# Side-chain swaps in an antibody Fv against a Mesorhizobium DUF982 protein

The target is a DUF982 domain-containing protein from an unclassified Mesorhizobium, possibly just one domain of it: MRSKRFRKPVVVQPGRIDRDRVVASVFDAADVLLHEWPRPHSPMRRRALEACLAVLRDQKPPRIARQAFVTAAKDARILLRDPG

The starting Fv is: VH: EVQLVQSGAEVKKPGESLKISCKGSGYTPLIPYSGWVRQMPGKGLEWMGYISLNTGRTRYSEKFKVQVTISADKSISTAYLQWSSLKASDTAMYYCARNIDIVFLDNILAVWGQGTLVTVSS VL: DIVMTQTPLSLSVTPGQPASISCRSSQSLLGSDGYTYLHWYLQKPGQSPQLLIYEVSNRFSGVPDRFSGSGSGTDFTLKISRVEAEDVGVYYCMQKDGWRPTFGQGTKVEIK

Modelled complex:
């Protein structure tokens, strides 16, 4: 199985402030994008999902999905920590 | 083709525990989710929650959050719905449903199991 | 939660005649991404629900072209151009916007 992990995890807070979400893999990113994403949904969310699918299809490296996810999280104002 | 096969009908008494299953076969989507839907006798459909088969992450409808536990065994493509203490009001048909890989479907419930009838006599 | 309201709740149709089912959401289902996450299901008697229409107007694989969906914002319609005996059952609209999908109460379609 090819690694779908991020070298450095991303931390987001998509809902209540009492629980952060650590996003350490493409699968974690997909969970947040599909089931924990705040309204309204912007085009950045769908771009991040498409990047996740491209990585899962072995067409792109995991860092491509990580970058798209961080961009979407900034746009949705849920990004807490991006160590790079 | 994706097929979901649920465990058989159950007749239980109040206070008993129960765990029902939903096993998938055939093509597995790249991001597999399994959801549970309740249908009370003569009533409509109610979404209960989901589980990600890849991560084990669960989300529950607020109504069902403390009433049931959703779990999975990825190695056999199986999701579970579990009660620690059944009530007569839990009498219902329970369906599992899963996504397929369609890029523009927001993880919708595309494939459904046959249902598991749970009867809890008071 | 977004409340989905269907009308009518029951519909008796002569075979070969059209049928129309309305679904209304308590708030707009249009995202700023331009997509609308509104879907239709049919539950035939004694069977599991099956997906008919996804994202307002797209027919799922194997669904006959006599089924069509339309609408936007808060108002959506499922049409059956010519009802056949196999179309009897309960039709549900469903929205999935984030983590909390909700179903309409269902519309029972019968042959009279």
């Amino acid at each position: 199985m090819r690694s779908k992990r991020f070298r450095k995890p991303v931390v987001v807070q998509p809902g209540r402030i009492d629980r952060d979400r650590v996003v350490a893999s493409v699968f974690d990113a997909a969970d947040v994008l599909l089931h924990e994403w705040p309204r309204p949904h912007s085009p950045m969310r769908r771009r991040a999902l498409e990047a996740c699918l491209a990585v899962l299809r072995d067409q792109k490296p995991p860092r491509i999905a990580r970058q798209a996810f961080v961009t979407a999280a900034k746009d949705a104002r849920i990004l807490l920590r991006d160590p790079g | 083709e994706v097929q979901l096969v649920q465990s058989g009908a159950e007749v239980k008494k109040p206070g008993e525990s129960l765990k029902i299953s939903c096993k998938g076969s055939g093509y597995t989507p790249l991001i597999p989710y399994s959801g549970w839907v309740r249908q009370m006798p003569g009533k409509g459909l109610e979404w209960m929650g989901y589980i990600s088969l890849n991560t084990g992450r669960t989300r529950y409808s607020e109504k069902f959050k403390v009433q049931v536990t959703i779990s999975a065994d990825k190695s056999i493509s199986t999701a579970y719905l579990q009660w620690s203490s059944l009530k007569a009001s839990d009498t219902a048909m329970y369906y599992c449903a899963r996504n397929i890989d369609i890029v523009f479907l927001d993880n919708i419930l595309a494939v459904w199991g046959q249902g598991t009838l749970v009867t809890v006599s008071s | 939660d977004i409340v989905m309201t269907q009308t009518p709740l029951s519909l008796s149709v002569t075979p070969g005649q059209p049928a129309s089912i309305s679904c209304r959401s308590s708030q707009s289902l249009l995202g700023s991404d331009g997509y609308t996450y509104l879907h239709w299901y049919l539950q035939k008697p004694g069977q599991s629900p099956q997906l008919l229409i996804y994202e307002v107007s797209n027919r799922f694989s194997g669904v006959p072209d006599r089924f069509s969906g339309s609408g936007s914002g808060t108002d959506f319609t499922l049409k059956i151009s010519r009802v056949e005996a196999e179309d009897v059952g309960v039709y549900y609209c469903m929205q999935k916007d984030g983590w909390r999908p909700t179903f309409g109460q269902g519309t029972k379609v019968e042959i009279k």

Numbering is sequential along each chain, with no antibody scheme applied. Binder residues are marked VH or VL. All structures and outcomes here are computed predictions, untested by experiment.

The site is mostly helical. VH CDR1 and CDR2 cover target F27, D31, L34 and H35, and VH I31 reaches target L53 and L56. VH R57 and R59 form salt bridges with target E36. VL mainly faces the arginine-rich stretch from target R39 to R46. Each mutant is compared with the working design, meaning the best one so far.

## VH T55A

Predicted binding is weaker. VH T55, in CDR2, rests against target F27 and hydrogen-bonds to target D31. Alanine lacks both the hydroxyl and the branching methyl, so either loss could matter. The mutant has no reliable modelled pose to settle which, and threonine stays.

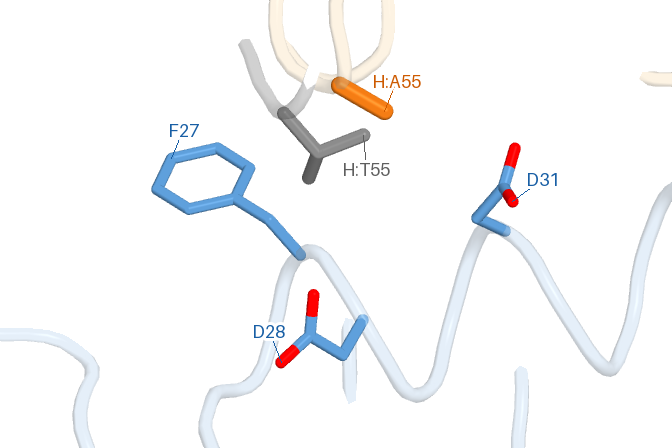
VH T55A beside target F27, D28 and D31, with the old side chain gray, the new one orange and the target's residues blue. These views use one predicted model apiece and draw its polar contacts as dashes; the text follows the consensus of the predictions, so the two can differ.

## VH N54G

This swap is predicted to be deleterious. VH N54 lies against target F27, whereas glycine only grazes the ring. VL D33 also loses its contact with target R46. Removing the side chain probably leaves target F27 less covered, and may loosen the loop too.

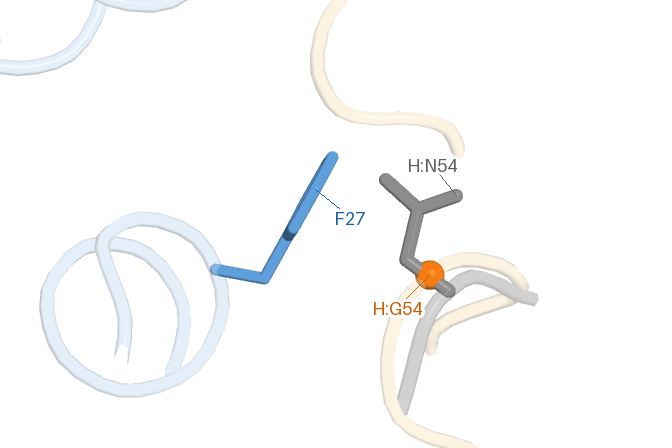
VH N54G next to target F27.

## VH N54L

With leucine at the same position, predicted binding is much weaker. A hydrophobic side chain might seem a better partner than asparagine for target F27, but the mutant cannot be placed on the target with confidence. Perhaps this spot needs something compact and polar, though there are no dependable new contacts to confirm that.

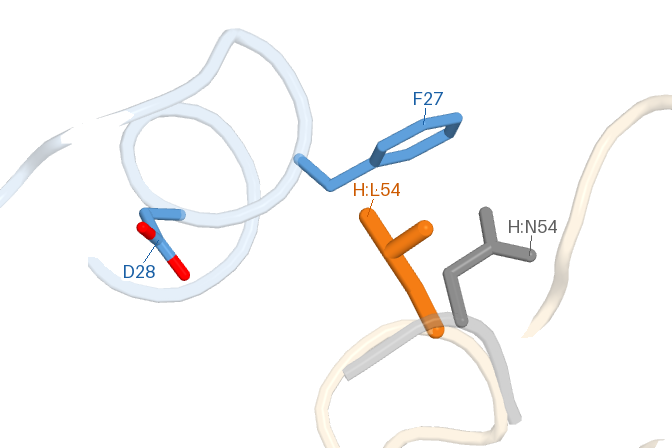
VH N54L laid onto the earlier design's pose, near target F27 and D28.

## VH N54S

Serine is predicted to be neutral. Like asparagine, it touches target F27, which fits a preference for a small polar residue. The hydrogen bonds from VH S52 and T55 to target D31 disappear, as does the VL D33 contact with target R46, at no evident net cost. The lost hydrogen bond alone may therefore not explain VH T55A. The starting Fv remains the working design.

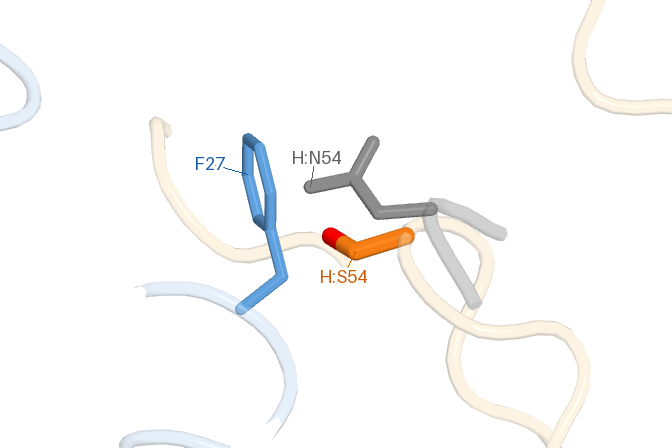
VH N54S alongside target F27.

## VH D106L

Predicted binding becomes much stronger, and this mutant is the new working design. VH D106, in CDR3, forms a salt bridge with target R45. Leucine gives that up and settles against target L34 and L53. Covering this hydrophobic patch is plausibly worth more than a charge pair that competes with water.

The effects spread. The VH D101 backbone gains a hydrogen bond to target R57, VH V103 meets target E50, and VL Q27 hydrogen-bonds to target R39. Meanwhile, VH N107 lets go of target H35, and VL D33 of target R46.

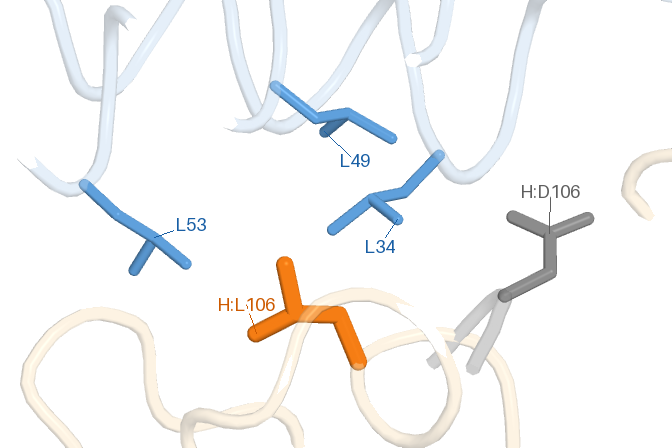
VH D106L with target L34, L49 and L53, the old binder laid onto the new pose.

## VL Y35Q

The mutant has weaker predicted binding, so tyrosine is retained. Both side chains lie against target R46, and the contacts don't explain the difference. One possibility is that an aromatic ring suits arginine's flat, charged end better than a flexible amide does.

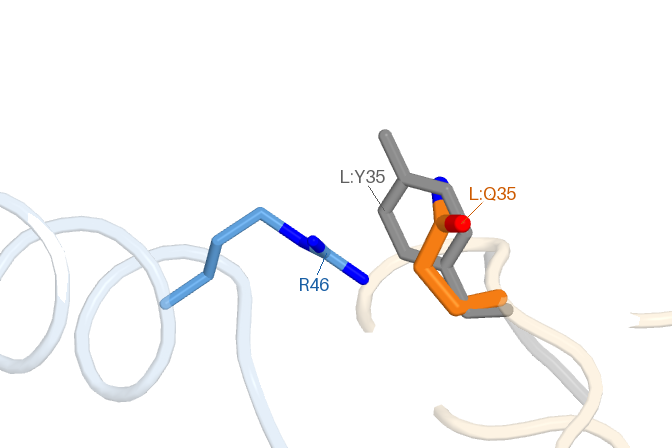
VL Y35Q beside target R46.

## VL S32I

Predicted binding is about the same, and the swap is not kept. VL S32, in CDR1, touches target P40 and hydrogen-bonds to the target H41 backbone through both its own backbone and its hydroxyl. Isoleucine loses the hydroxyl bond but preserves the rest, suggesting that the main chain does the useful work.

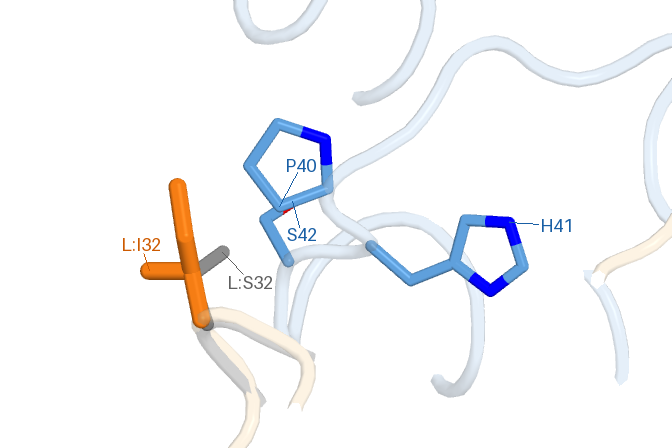
VL S32I near target P40, H41 and S42.

## VH R57E

This charge reversal is predicted to be strongly deleterious. VH R57 lies against target R21, D31 and E36, with a salt bridge to the last. Glutamate could relieve repulsion from target R21, but it removes the bridge and brings negative charge toward two acidic residues. That is the likely problem, although the mutant gives no trustworthy pose to inspect.

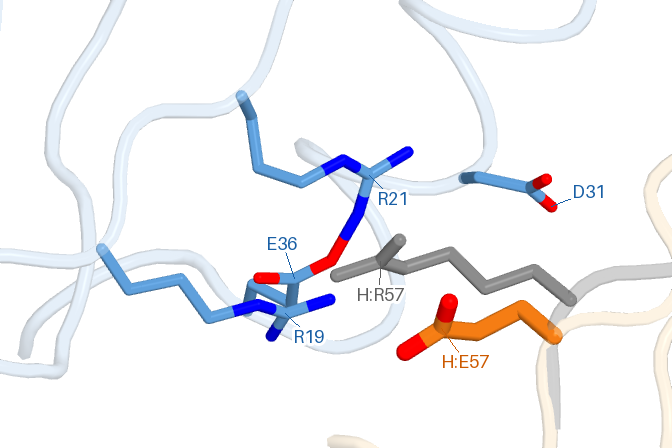
VH R57E among target R19, R21, D31 and E36.

## VH S34D

The swap leaves predicted binding essentially unchanged. Neither serine nor aspartate makes a lasting target contact here. Elsewhere, VH I31 picks up target F27 and VH V103 picks up target L53, a reminder that added contacts need not improve a design. Serine stays.

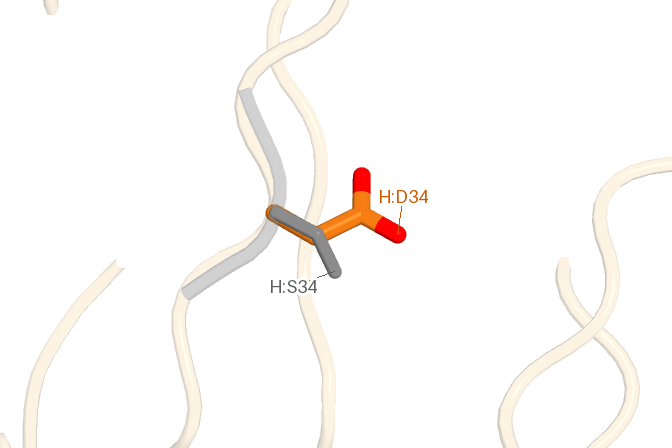
VH S34D, with no target residue close enough to be drawn.

## VL Y37I

Isoleucine here weakens predicted binding. In the working design, VL Y37 touches target H41, while the shorter isoleucine has no consistent partner on the target. VL S32 also loses target P40, and a new contact between VH V103 and target L53 does not make up the difference. Tyrosine's reach probably helps seat VL CDR1 on this target loop.

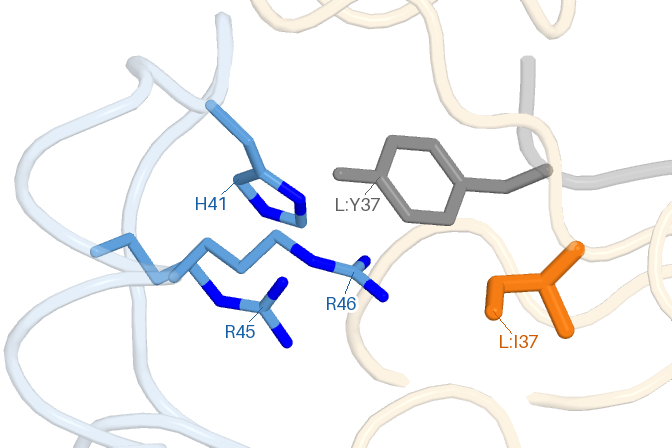
VL Y37I with target H41, R45 and R46.

## VL S28E

The prediction is neutral, so the working design stands. Serine and glutamate both hydrogen-bond to target R39 through their backbone, which may be why the side chain matters little. VL Y37 gains hydrogen bonds to target R45 and R46, and VL W99 reaches target G15, without a net benefit.

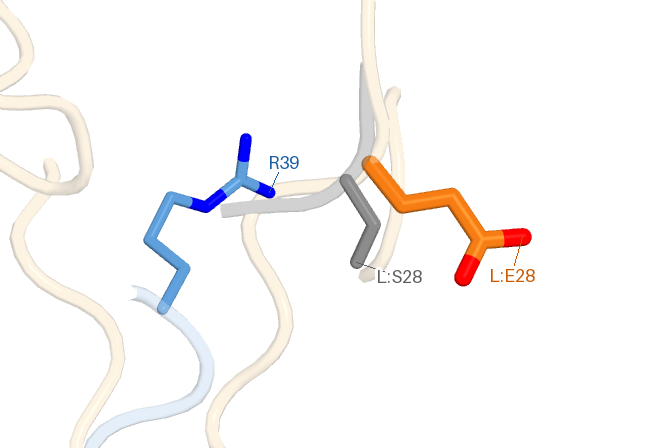
VL S28E next to target R39.

## VL S32Y

Predicted binding hardly moves, and serine is retained. Like isoleucine, tyrosine keeps the contact with target P40 and the backbone pairing with target H41, while losing serine's side-chain hydrogen bond. This position seems tolerant of size and shape.

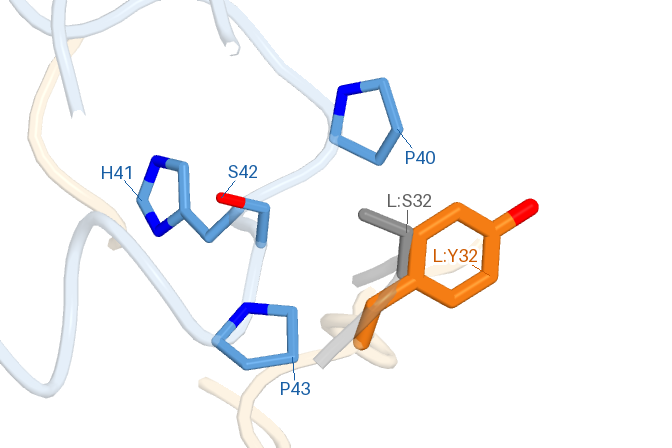
VL S32Y beside target P40, H41, S42 and P43.

## VH D101I

This mutant is predicted to bind much more weakly. VH D101 sits against target L53, and its backbone hydrogen-bonds to target R57. Isoleucine only brushes that leucine and loses the bond, and the Fv shifts on the target.

VH I31 comes off target L53, and VH S52 and T55 lose their bonds to target D31. New contacts, from VH L105 to target L49 and a salt bridge from VL D33 to target R45, do not compensate. Aspartate may support a CDR3 shape that the branched, hydrophobic isoleucine disrupts.

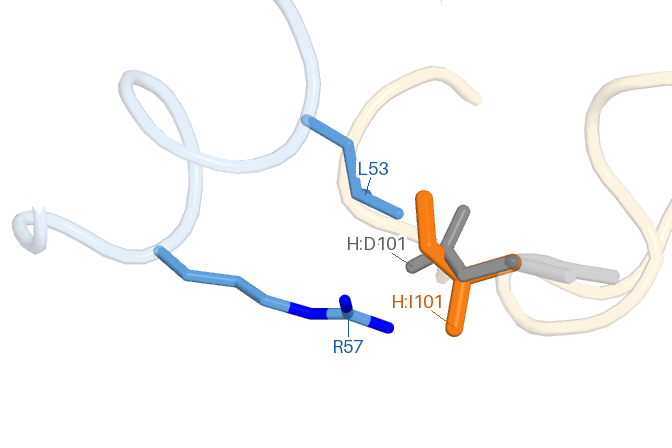
VH D101I near target L53 and R57.

## VL D97Y

The swap is predicted to be beneficial and joins VH D106L in the working design. VL D97, in CDR3, has a salt bridge with target R39 and a hydrogen bond from its own backbone to target H41. Tyrosine instead lies against both residues and hydrogen-bonds to the target H41 backbone. Its broad ring and hydroxyl appear to suit this loop better than a charge does.

VH CDR3 adjusts as well. VH F104 gains target L34 and L53, and VH L105 gains target L49. Contacts are lost between VH I31 and target L53, VH D101 and target R57, and VH V103 and target E50.

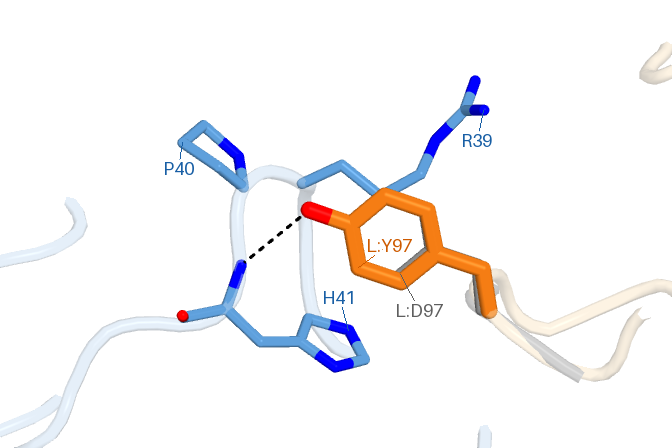
VL D97Y with target R39, P40 and H41.

## VH F104S

Predicted binding is stronger, and the swap is kept. VH F104 contacts target L34, L49 and L53, whereas serine hydrogen-bonds to target R46. VH I31 and D101 return to target L53, and the VH D101 backbone regains its bond to target R57. In exchange, VH L30 leaves target R57, VH L105 leaves target L49, and VH N107 loses a hydrogen bond to target H35. The phenyl ring may compete with its neighbours for the leucine patch, so that a small polar residue lets them fit better.

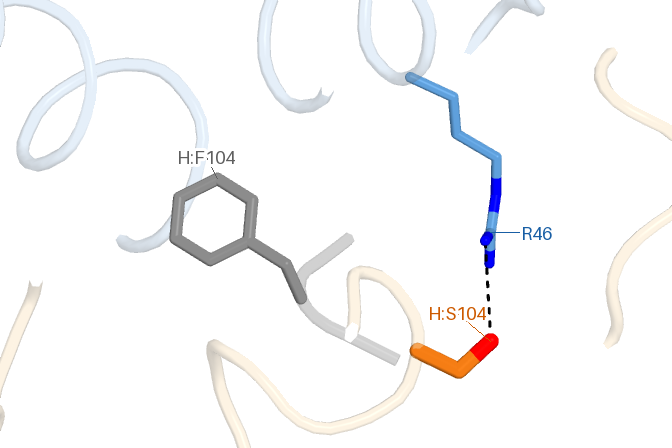
VH F104S beside target R46, the old binder laid onto the new pose.

## VH F104S, VH D106L and VL D97Y together

The best design overall carries these three swaps: VH: EVQLVQSGAEVKKPGESLKISCKGSGYTPLIPYSGWVRQMPGKGLEWMGYISLNTGRTRYSEKFKVQVTISADKSISTAYLQWSSLKASDTAMYYCARNIDIVSLLNILAVWGQGTLVTVSS VL: DIVMTQTPLSLSVTPGQPASISCRSSQSLLGSDGYTYLHWYLQKPGQSPQLLIYEVSNRFSGVPDRFSGSGSGTDFTLKISRVEAEDVGVYYCMQKYGWRPTFGQGTKVEIK

Its predicted binding is much stronger than that of the starting Fv, and its interface is modelled with confidence.

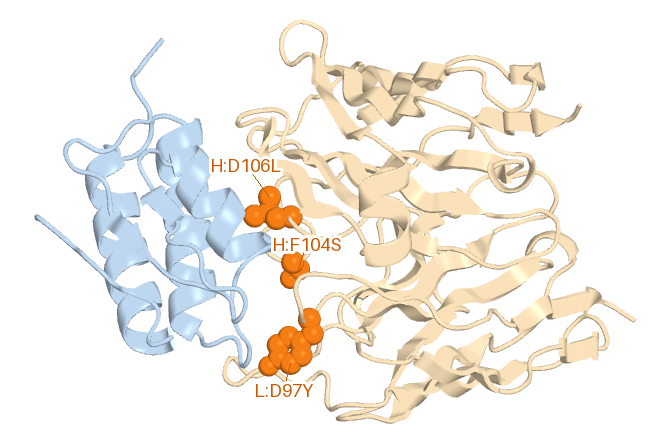
The whole final complex, with the target pale blue, the binder pale orange and the side chains that differ from the start as orange spheres.

## What this target wants from a binder

On the helices, the predictions favor leucine at VH 106 over target L34 and L53, with aspartate retained at VH 101 and a small polar serine at VH 104 facing target R46. Around target F27 and D31, they favor threonine at VH 55 and asparagine or serine at VH 54. Arginine at VH 57 suits target E36 despite the nearby target R21.

Along target R39 to R46, the predictions favor tyrosines at VL 35, 37 and 97. VL 28 and 32, which bond through their backbones, tolerate the swaps tried, as does VH 34, which has no stable target contact.

The swaps most worth avoiding are predicted to be VH N54L, R57E and D101I, followed by trimming VH 54 to glycine or VH 55 to alanine, or removing the rings at VL 35 and 37. Charged residues need judging individually: the modelled interface improves when the aspartates at VH 106 and VL 97 give way to well-fitting uncharged side chains, yet suffers badly with isoleucine at VH 101.